# Designing an antibody against a bacterial tautomerase family protein

A lysine sits on a helix lined with acidic side chains, a positive charge next to a negative stripe. That helix, a nearby loop and a second helix form most of the site on the target, a bacterial 4-oxalocrotonate tautomerase family protein. The binder is an antibody Fv. All structures and binding changes here come from a computer model assessing predicted interfaces, not from measurement.

Target: MPLIQIKGISGVLNSEKKKELIEKVTDAVVSVEGEGLRPVTWVLLEEIPFGNWAVGGKPVTKDCVNKMIADPAAACSS

Starting design: VH: QVQLQQSGAELMKPGASVKISCKSTGYTFTDYYIEWIKQRPGHGLEWIGEIKPKYGRTNYNEKFKGKATFTADTSSNTAYMQLSSLTFEDSAVYYCARSAYYIDIDGMDYWGQGTSVTVSS VL: DIVMTQSPSSLSASLGGRVTITCKASQDLYIYLGWYQHRPGKGPRLLIHYISTLAPGIPSRFSGGGSGRDYSFNISNLEPEDIATYYCLQHYEPSTFGGGTKLEIK

Predicted complex (target, then binder):
């Protein structure tokens, strides 16, 4: 019974994108392990609030992430 | 060229059901959602829900659960919305629209021309 | 449900002028805010998604901005084809349109 855990930052994915991610991850797993395992493939998506997700001790900011999603050419350091 | 062509206007009686079609051309039908939107005369736009044709997965606005039912036929690239137990409040123009949740576009980028449904006794 | 409060409900402006429409959300939308145009006799069309990103083929006289709960939409250099009703749409959660803004050009 495969178990996939995904940790992300709350607010980055809307409700539709979370559904799509879960479905695509499930598809990927069963495409390798066999379609018969689909009913027993578990995907757990856990969201962590901004402020509780940090890199090098610096919390990832909402504004930085929103800029990167909206404009792939955008860059931010915090 | 992306196009969504909706079925023609419907004149219906209260209590009946109606099925509106939305035929897609010019893109890979199964890669996108089909959204359904209602606009009553003198009112703004109201989201009814959506279907992902690849799996038949639906998501309904709670207000429209039991009223609207979505289906899709991938062999004809056509989405359908059925409205049941029609009342006067169901008199509106109904739109279908294509949407993507992918990086480049996140919204309803192509719309059908609308289908007028009139419910009268 | 996320409540979208759009204002004004109507406005009138001159050709070549500039208008601003606002939407206030009952909660943070992150990036999930778009703007739609509904011209008389035509289907709606997407103008802006991700708060400020122009949809393909949309002229730069349309613009959007804001963050958190407060969002704005601007049209500069108004043209006759801009006579329409404009809607914000959130889709962070089950989609909700703003009440619409009817633009007239005098």
């Amino acid at each position: 019974m495969p178990l996939i855990q995904i940790k992300g930052i709350s607010g980055v994915l809307n409700s539709e994108k979370k559904k799509e991610l879960i479905e695509k991850v499930t598809d990927a797993v069963v495409s390798v392990e066999g379609e018969g395992l689909r009913p027993v493939t578990w995907v757990l998506l856990e969201e962590i609030p901004f402020g509780n997700w940090a890199v090098g001790g610096k919390p990832v900011t909402k504004d930085c992430v929103n800029k990167m999603i909206a404009d792939p050419a955008a860059a931010c350091s915090s | 060229q992306v196009q969504l062509q909706q079925s023609g206007a419907e004149l219906m009686k209260p209590g009946a059901s109606v099925k509106i079609s939305c035929k897609s051309t010019g893109y890979t039908f199964t890669d996108y959602y089909i959204e359904w939107i209602k606009q009553r005369p003198g009112h703004g736009l109201e989201w009814i829900g959506e279907i992902k044709p690849k799996y038949g997965r639906t998501n309904y606005n709670e207000k429209f659960k039991g009223k609207a039912t979505f289906t899709a036929d991938t062999s004809s690239n056509t989405a359908y919305m059925q409205l049941s137990s029609l009342t006067f409040e169901d008199s509106a123009v109904y739109y279908c629209a294509r949407s993507a949740y992918y990086i480049d576009i996140d919204g309803m980028d192509y719309w059908g021309q609308g289908t007028s449904v009139t419910v009268s006794s | 449900d996320i409540v979208m409060t759009q204002s004004p409900s109507s406005l009138s402006a001159s050709l070549g002028g500039r208008v601003t429409i606002t939407c206030k959300a009952s909660q943070d939308l992150y990036i999930y805010l778009g703007w739609y145009q509904h011209r008389p006799g035509k289907g709606p069309r997407l103008l802006i998604h991700y708060i400020s990103t122009l949809a393909p083929g949309i002229p730069s006289r349309f613009s959007g901005g804001g963050s958190g709960r407060d969002y704005s939409f601007n049209i500069s250099n108004l043209e006759p084809e801009d006579i329409a009703t404009y809607y914000c749409l959130q889709h962070y959660e089950p989609s909700t349109f703003g009440g619409g803004t009817k633009l007239e050009i005098k």

Binder residues are marked HC (heavy chain) or LC (light chain), and unmarked residues are the target's. Numbering runs sequentially along each chain. Each variant is compared with the working design, the best so far.

## HC p.Tyr55Arg

HC Tyr55, in CDR-H2, rests against Glu23 and hydrogen-bonds to Asp27. What does arginine do here?

Prediction: The modelled interaction gets stronger, and the edit is kept. Arginine forms salt bridges with both acids, which probably outweighs its proximity to the positive Arg38.

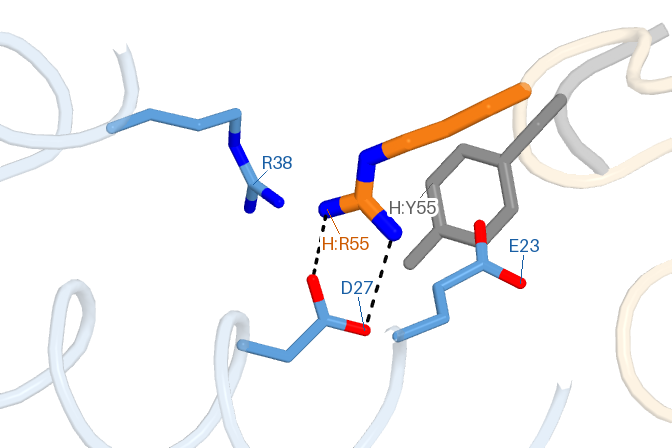
HC p.Tyr55Arg beside Glu23, Asp27 and Arg38, with the old side chain gray, the new one orange and target residues blue. Dashes in these pictures mark polar contacts in a single prediction; only those that persist from model to model count as bonds in the text.

## LC p.Tyr92Asp

LC Tyr92, in CDR-L3, lies against Gly11 and Asn14 and shares a backbone hydrogen bond with Ser15. How does aspartate compare?

Prediction: The variant is a far poorer predicted binder and is dropped. The model cannot place it confidently, so any explanation is tentative, but a short acid may not cover the loop as a ring does.

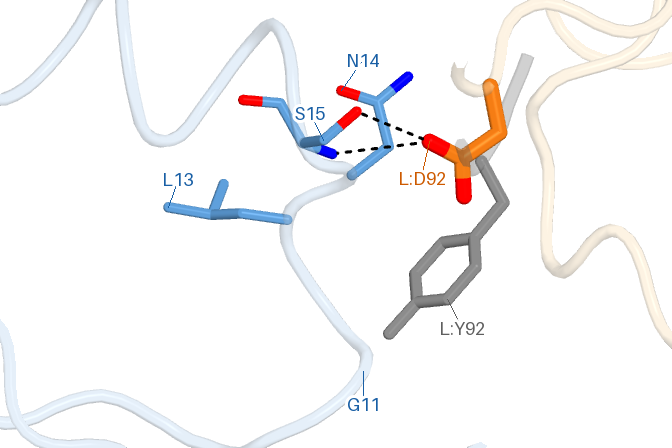
LC p.Tyr92Asp with Gly11, Leu13, Asn14 and Ser15.

## HC p.Ile103Pro

HC Ile103, in CDR-H3, packs against Pro72. What follows when it becomes proline?

Prediction: Predicted affinity increases, and proline joins the working design. It only grazes Ile69, while LC Tyr30 regains a contact with Phe50 and LC His91 loses a hydrogen bond to Asn14. These contacts hardly explain the gain; proline may stiffen the loop in a useful shape.

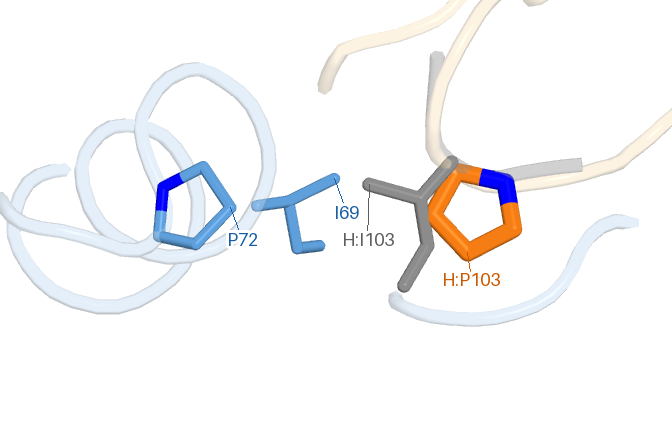
HC p.Ile103Pro with Ile69 and Pro72.

## LC p.Tyr30Phe

LC Tyr30, in CDR-L1, sits against Gly11, Phe50 and Lys62. Does its hydroxyl matter?

Prediction: Predicted binding is essentially unchanged, so tyrosine stays. Phenylalanine keeps those contacts, adds Val12, Val65 and Asn66, and hydrogen-bonds to Asn66 through its backbone. The ring seems to be the useful part.

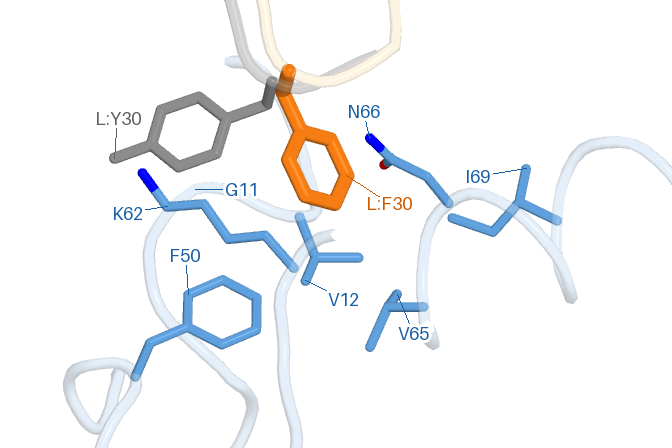
LC p.Tyr30Phe among Gly11, Val12, Phe50, Lys62, Val65, Asn66 and Ile69.

## LC p.Tyr92Asp with HC Pro103 present

LC Tyr92 still covers Gly11 and Asn14. How does aspartate fare in the updated working design?

Prediction: The edit is computed to be strongly unfavorable and is left out. Aspartate touches Asn14 and hydrogen-bonds to Ser15 but leaves Gly11, and HC Tyr33 and LC Tyr32 each lose a hydrogen bond. The new polar contacts apparently cannot replace the ring's packing.

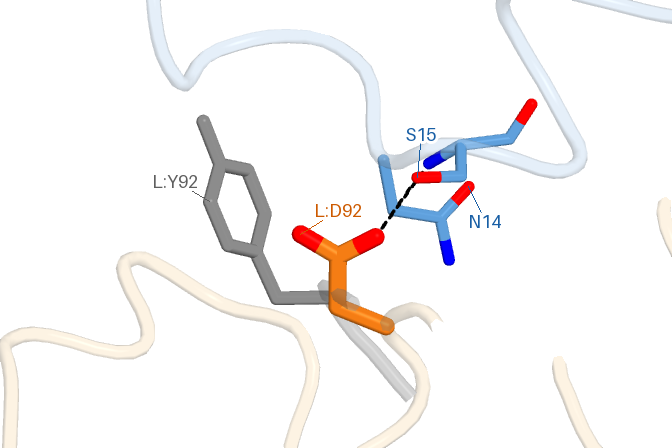
LC p.Tyr92Asp near Asn14 and Ser15, with the old binder laid onto the new pose.

## HC p.Asp106Met

HC Asp106, in CDR-H3, forms a salt bridge with Lys17. What happens with an uncharged methionine?

Prediction: Predicted affinity decreases sharply, and aspartate is retained. Methionine finds no lasting partner. LC Tyr50 also loses its hydrogen bond to Lys17, and HC Tyr33 and HC Arg57 let go of Glu20, suggesting that the salt bridge steadies a wider network.

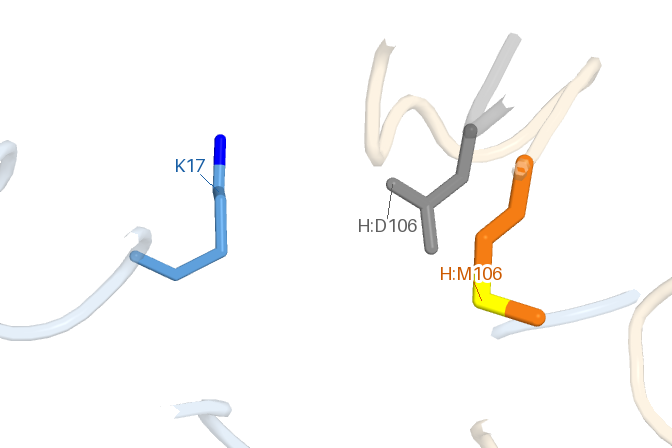
HC p.Asp106Met beside Lys17.

## HC p.Asp106Lys

What if the same HC Asp106, paired with Lys17, reverses its charge?

Prediction: The modelled interaction gets weaker, so the working design stands. The new lysine makes no stable contact, and LC Tyr30 and LC Tyr32 lose some packing. Losing the acid is the likely cost in both substitutions, though the contacts do not explain why lysine does less harm than methionine.

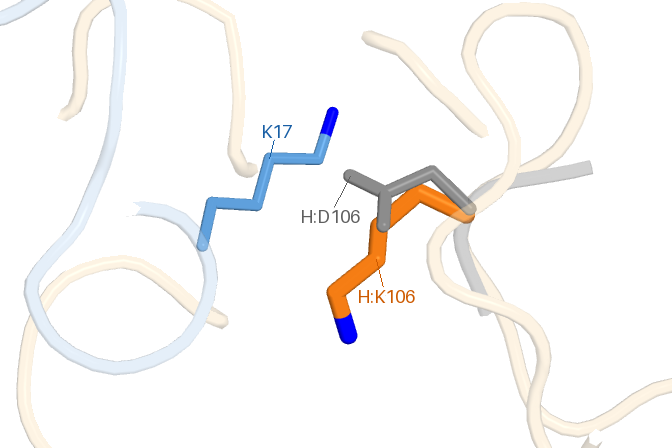
HC p.Asp106Lys beside Lys17.

## LC p.Tyr32His

LC Tyr32, in CDR-L1, hydrogen-bonds to the backbone of Val12 and Asn14 and packs against both, along with Leu13 and Lys17. How does histidine compare?

Prediction: Predicted binding is about the same, and the edit is not adopted. Histidine bonds to the backbone of Gly11 and Val12 and still touches Leu13 and Asn14. A smaller polar ring can apparently do similar work.

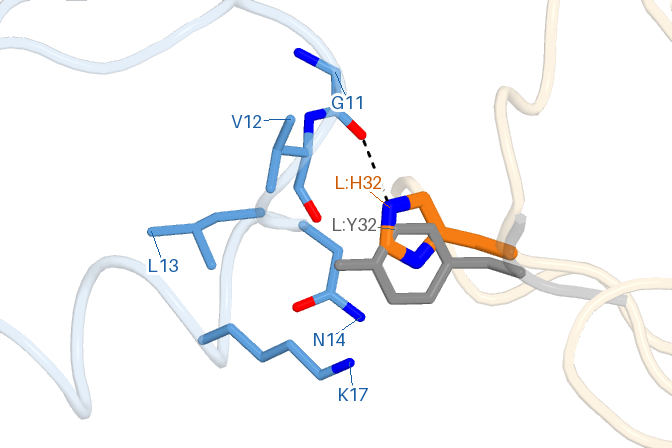
LC p.Tyr32His with Gly11, Val12, Leu13, Asn14 and Lys17.

## HC p.Tyr33Asn, HC p.Arg57Asn and LC p.Thr53Ile

HC Tyr33, in CDR-H1, packs against and hydrogen-bonds to Glu16 and Glu20. HC Arg57, in CDR-H2, forms salt bridges with those two and Glu23 and leans on Lys19. LC Thr53, in CDR-L2, brushes Ala70. What do these edits do together?

Prediction: Predicted binding is reduced, and none is kept. HC Asn33 scarcely reaches Glu16, HC Asn57 has no steady partner, and LC Ile53 still only brushes Ala70. HC Lys52 gains a salt bridge to Glu16, but the weakened hold on the acids probably dominates. No edit can be blamed individually.

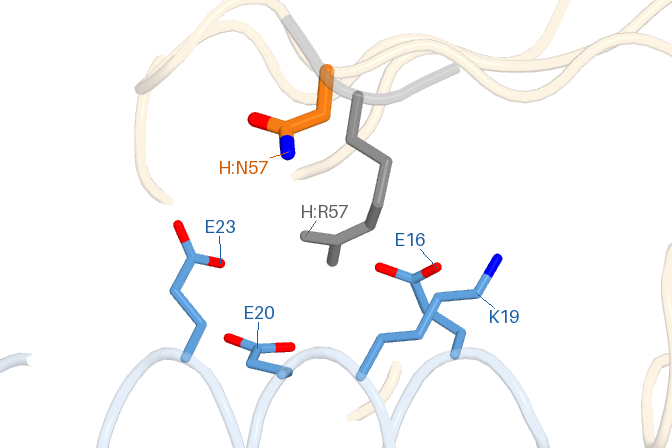
HC p.Arg57Asn with Glu16, Lys19, Glu20 and Glu23.

## HC p.Arg55Ile, HC p.Tyr101Phe and LC p.Tyr32Lys

HC Arg55 pairs with Asp27 near Arg38, HC Tyr101 in CDR-H3 lies against Glu16 and Lys17, and LC Tyr32 holds Val12 through Asn14 and touches Lys17. What comes of changing all three?

Prediction: The combination is computed to be highly unfavorable and is discarded. No reliable pose emerges. Removing a salt bridge while placing a positive charge near Lys17 could be responsible, but that is conjecture.

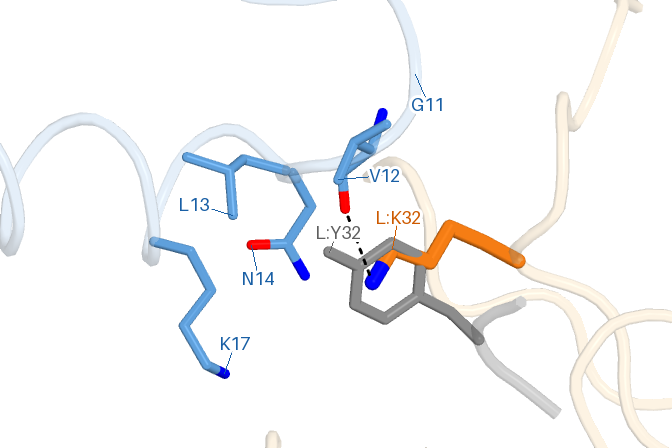
LC p.Tyr32Lys with Gly11, Val12, Leu13, Asn14 and Lys17.

## LC p.Glu93His

LC Glu93, in CDR-L3, just reaches Ser15. Does histidine make a difference?

Prediction: Predicted affinity holds roughly level, and glutamate remains. Histidine touches Ser15 just as lightly, although LC His91 recovers its hydrogen bond to Asn14. The position seems peripheral.

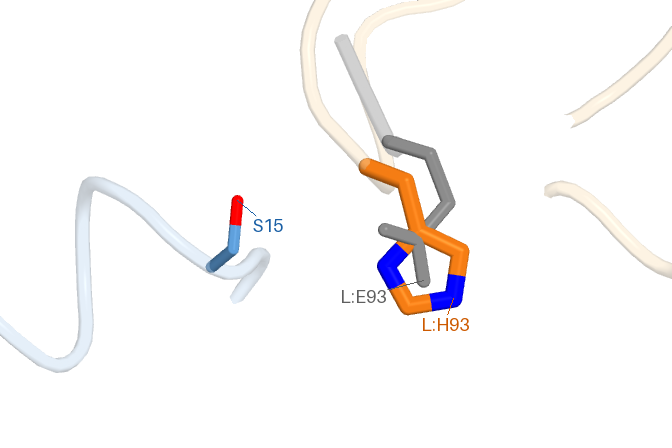
LC p.Glu93His beside Ser15.

## HC p.Arg55Asn, LC p.Thr53Val and LC p.Pro94Gly

HC Arg55 bridges to Asp27 close to Arg38, LC Thr53 skims Ala70, and LC Pro94 in CDR-L3 has no steady target contact. How does this combination fare?

Prediction: This variant is a better predicted binder and becomes the working design. HC Asn55 hydrogen-bonds to Glu23, LC Val53 packs against Ala70, and LC Gly94 makes no lasting contact. Nonpolar packing or a more flexible loop might help, but this variant cannot separate the effects.

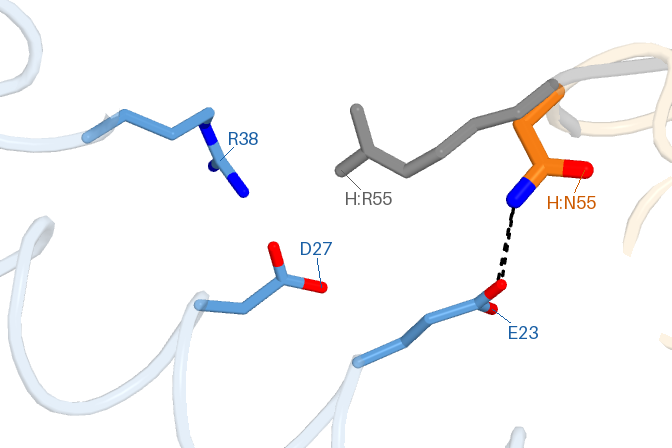
HC p.Arg55Asn with Glu23, Asp27 and Arg38.

## HC p.Tyr33Phe, HC p.Tyr101Phe and LC p.Tyr32Leu

HC Tyr33 hydrogen-bonds to Glu16 and Glu20, HC Tyr101 packs against Glu16 and Lys17, and LC Tyr32 bonds to the backbone of Val12 and Asn14. What happens with nonpolar replacements?

Prediction: The modelled interaction gets much weaker, and all three tyrosines stay. HC Phe33 touches Glu16, HC Phe101 touches Lys17, and LC Leu32 touches Val12 and Asn14, but none makes a hydrogen bond. Together the edits probably leave polar target groups covered but unpaired.

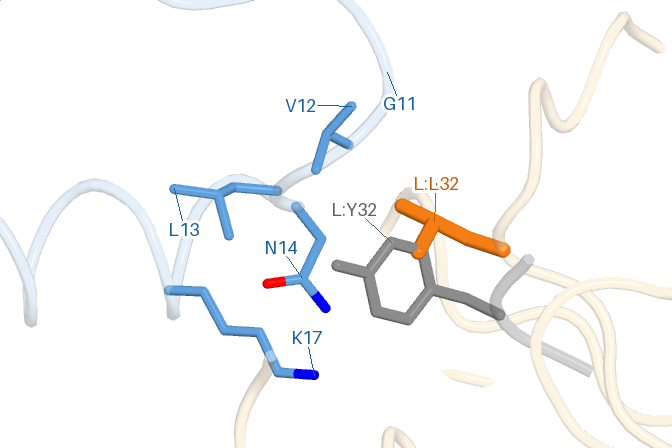
LC p.Tyr32Leu with Gly11, Val12, Leu13, Asn14 and Lys17.

## HC p.Arg57Ile, HC p.Asn59Gly and LC p.Tyr30Gln

HC Arg57 pairs with Glu16, Glu20 and Glu23, HC Asn59 in CDR-H2 hydrogen-bonds to Glu16, and LC Tyr30 meets Gly11, Phe50 and Lys62. What is the joint effect?

Prediction: Predicted binding is greatly reduced, and the variant is set aside. Neither new HC residue holds the target, and LC Gln30 keeps only Gly11. Losses on both chains likely contribute, in unknown shares.

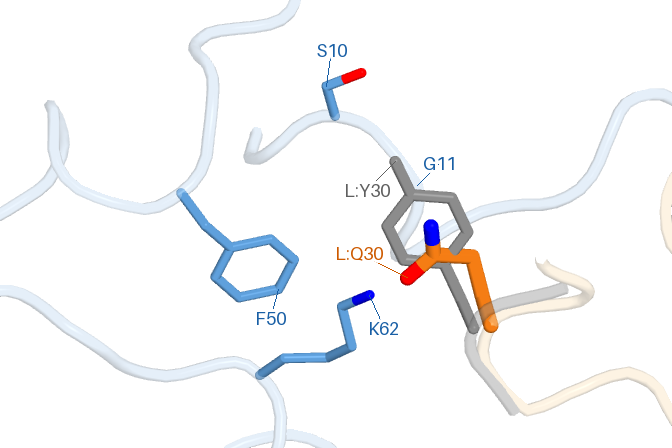
LC p.Tyr30Gln with Ser10, Gly11, Phe50 and Lys62.

## HC p.Asn55Arg

HC Asn55 hydrogen-bonds to Glu23. What does arginine do now that LC Val53 and LC Gly94 are present?

Prediction: Predicted binding is improved, and the edit is kept. Arginine bridges Glu23 and Asp27, again near Arg38. HC Lys54 gains a salt bridge to Asp27, while HC Lys52 loses one to Glu23. Charge pairing is the likely benefit, which suggests that the earlier gain alongside asparagine came from one or both LC edits.

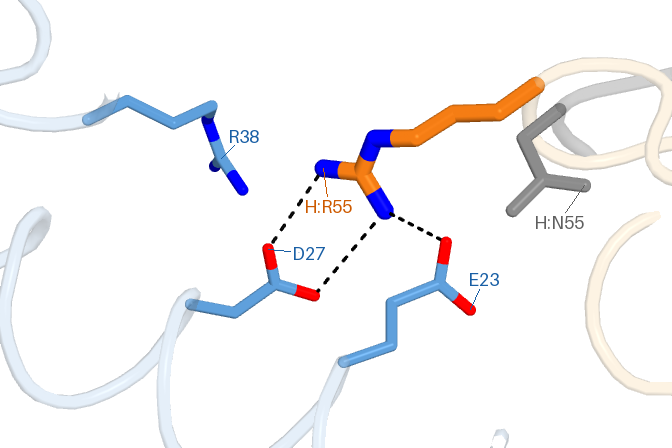
HC p.Asn55Arg with Glu23, Asp27 and Arg38.

## What this target wants from a binder

The best design overall carries HC p.Tyr55Arg, HC p.Ile103Pro, LC p.Thr53Val and LC p.Pro94Gly. It is a far better predicted binder than the start, and its interface is modelled with confidence.

Final design: VH: QVQLQQSGAELMKPGASVKISCKSTGYTFTDYYIEWIKQRPGHGLEWIGEIKPKRGRTNYNEKFKGKATFTADTSSNTAYMQLSSLTFEDSAVYYCARSAYYPDIDGMDYWGQGTSVTVSS VL: DIVMTQSPSSLSASLGGRVTITCKASQDLYIYLGWYQHRPGKGPRLLIHYISVLAPGIPSRFSGGGSGRDYSFNISNLEPEDIATYYCLQHYEGSTFGGGTKLEIK

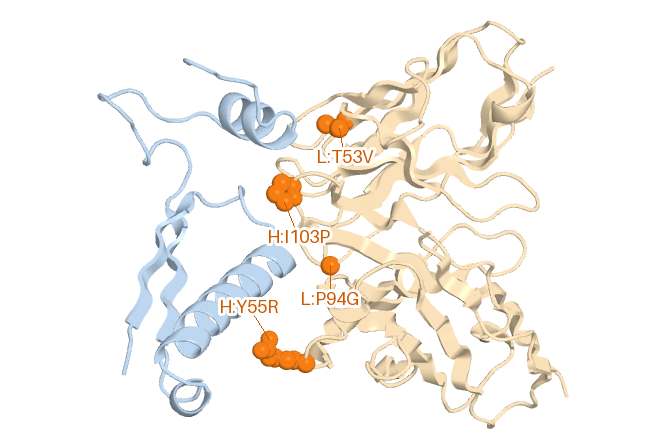
The whole final complex, with the target pale blue, the binder pale orange and side chains that differ from the start as orange spheres.

The predictions favor long, positive side chains facing Glu16, Glu20, Glu23 and Asp27. The evidence is clearest for HC Arg55, while support for HC Arg57 and the hydrogen-bonding HC Tyr33 comes from combined edits. Opposite Lys17, they favor an acid at HC position 106.

Against the loop from Gly11 to Asn14, they favor rings: tyrosine at LC 92, tyrosine or phenylalanine at LC 30, and tyrosine or histidine at LC 32. Proline is preferred at HC 103, and LC Val53 and LC Gly94 are supported only as a pair.

The changes to avoid, on these predictions, are removing the partner of Lys17, putting aspartate at LC 92, and stripping several charged or hydrogen-bonding groups from the interface at once.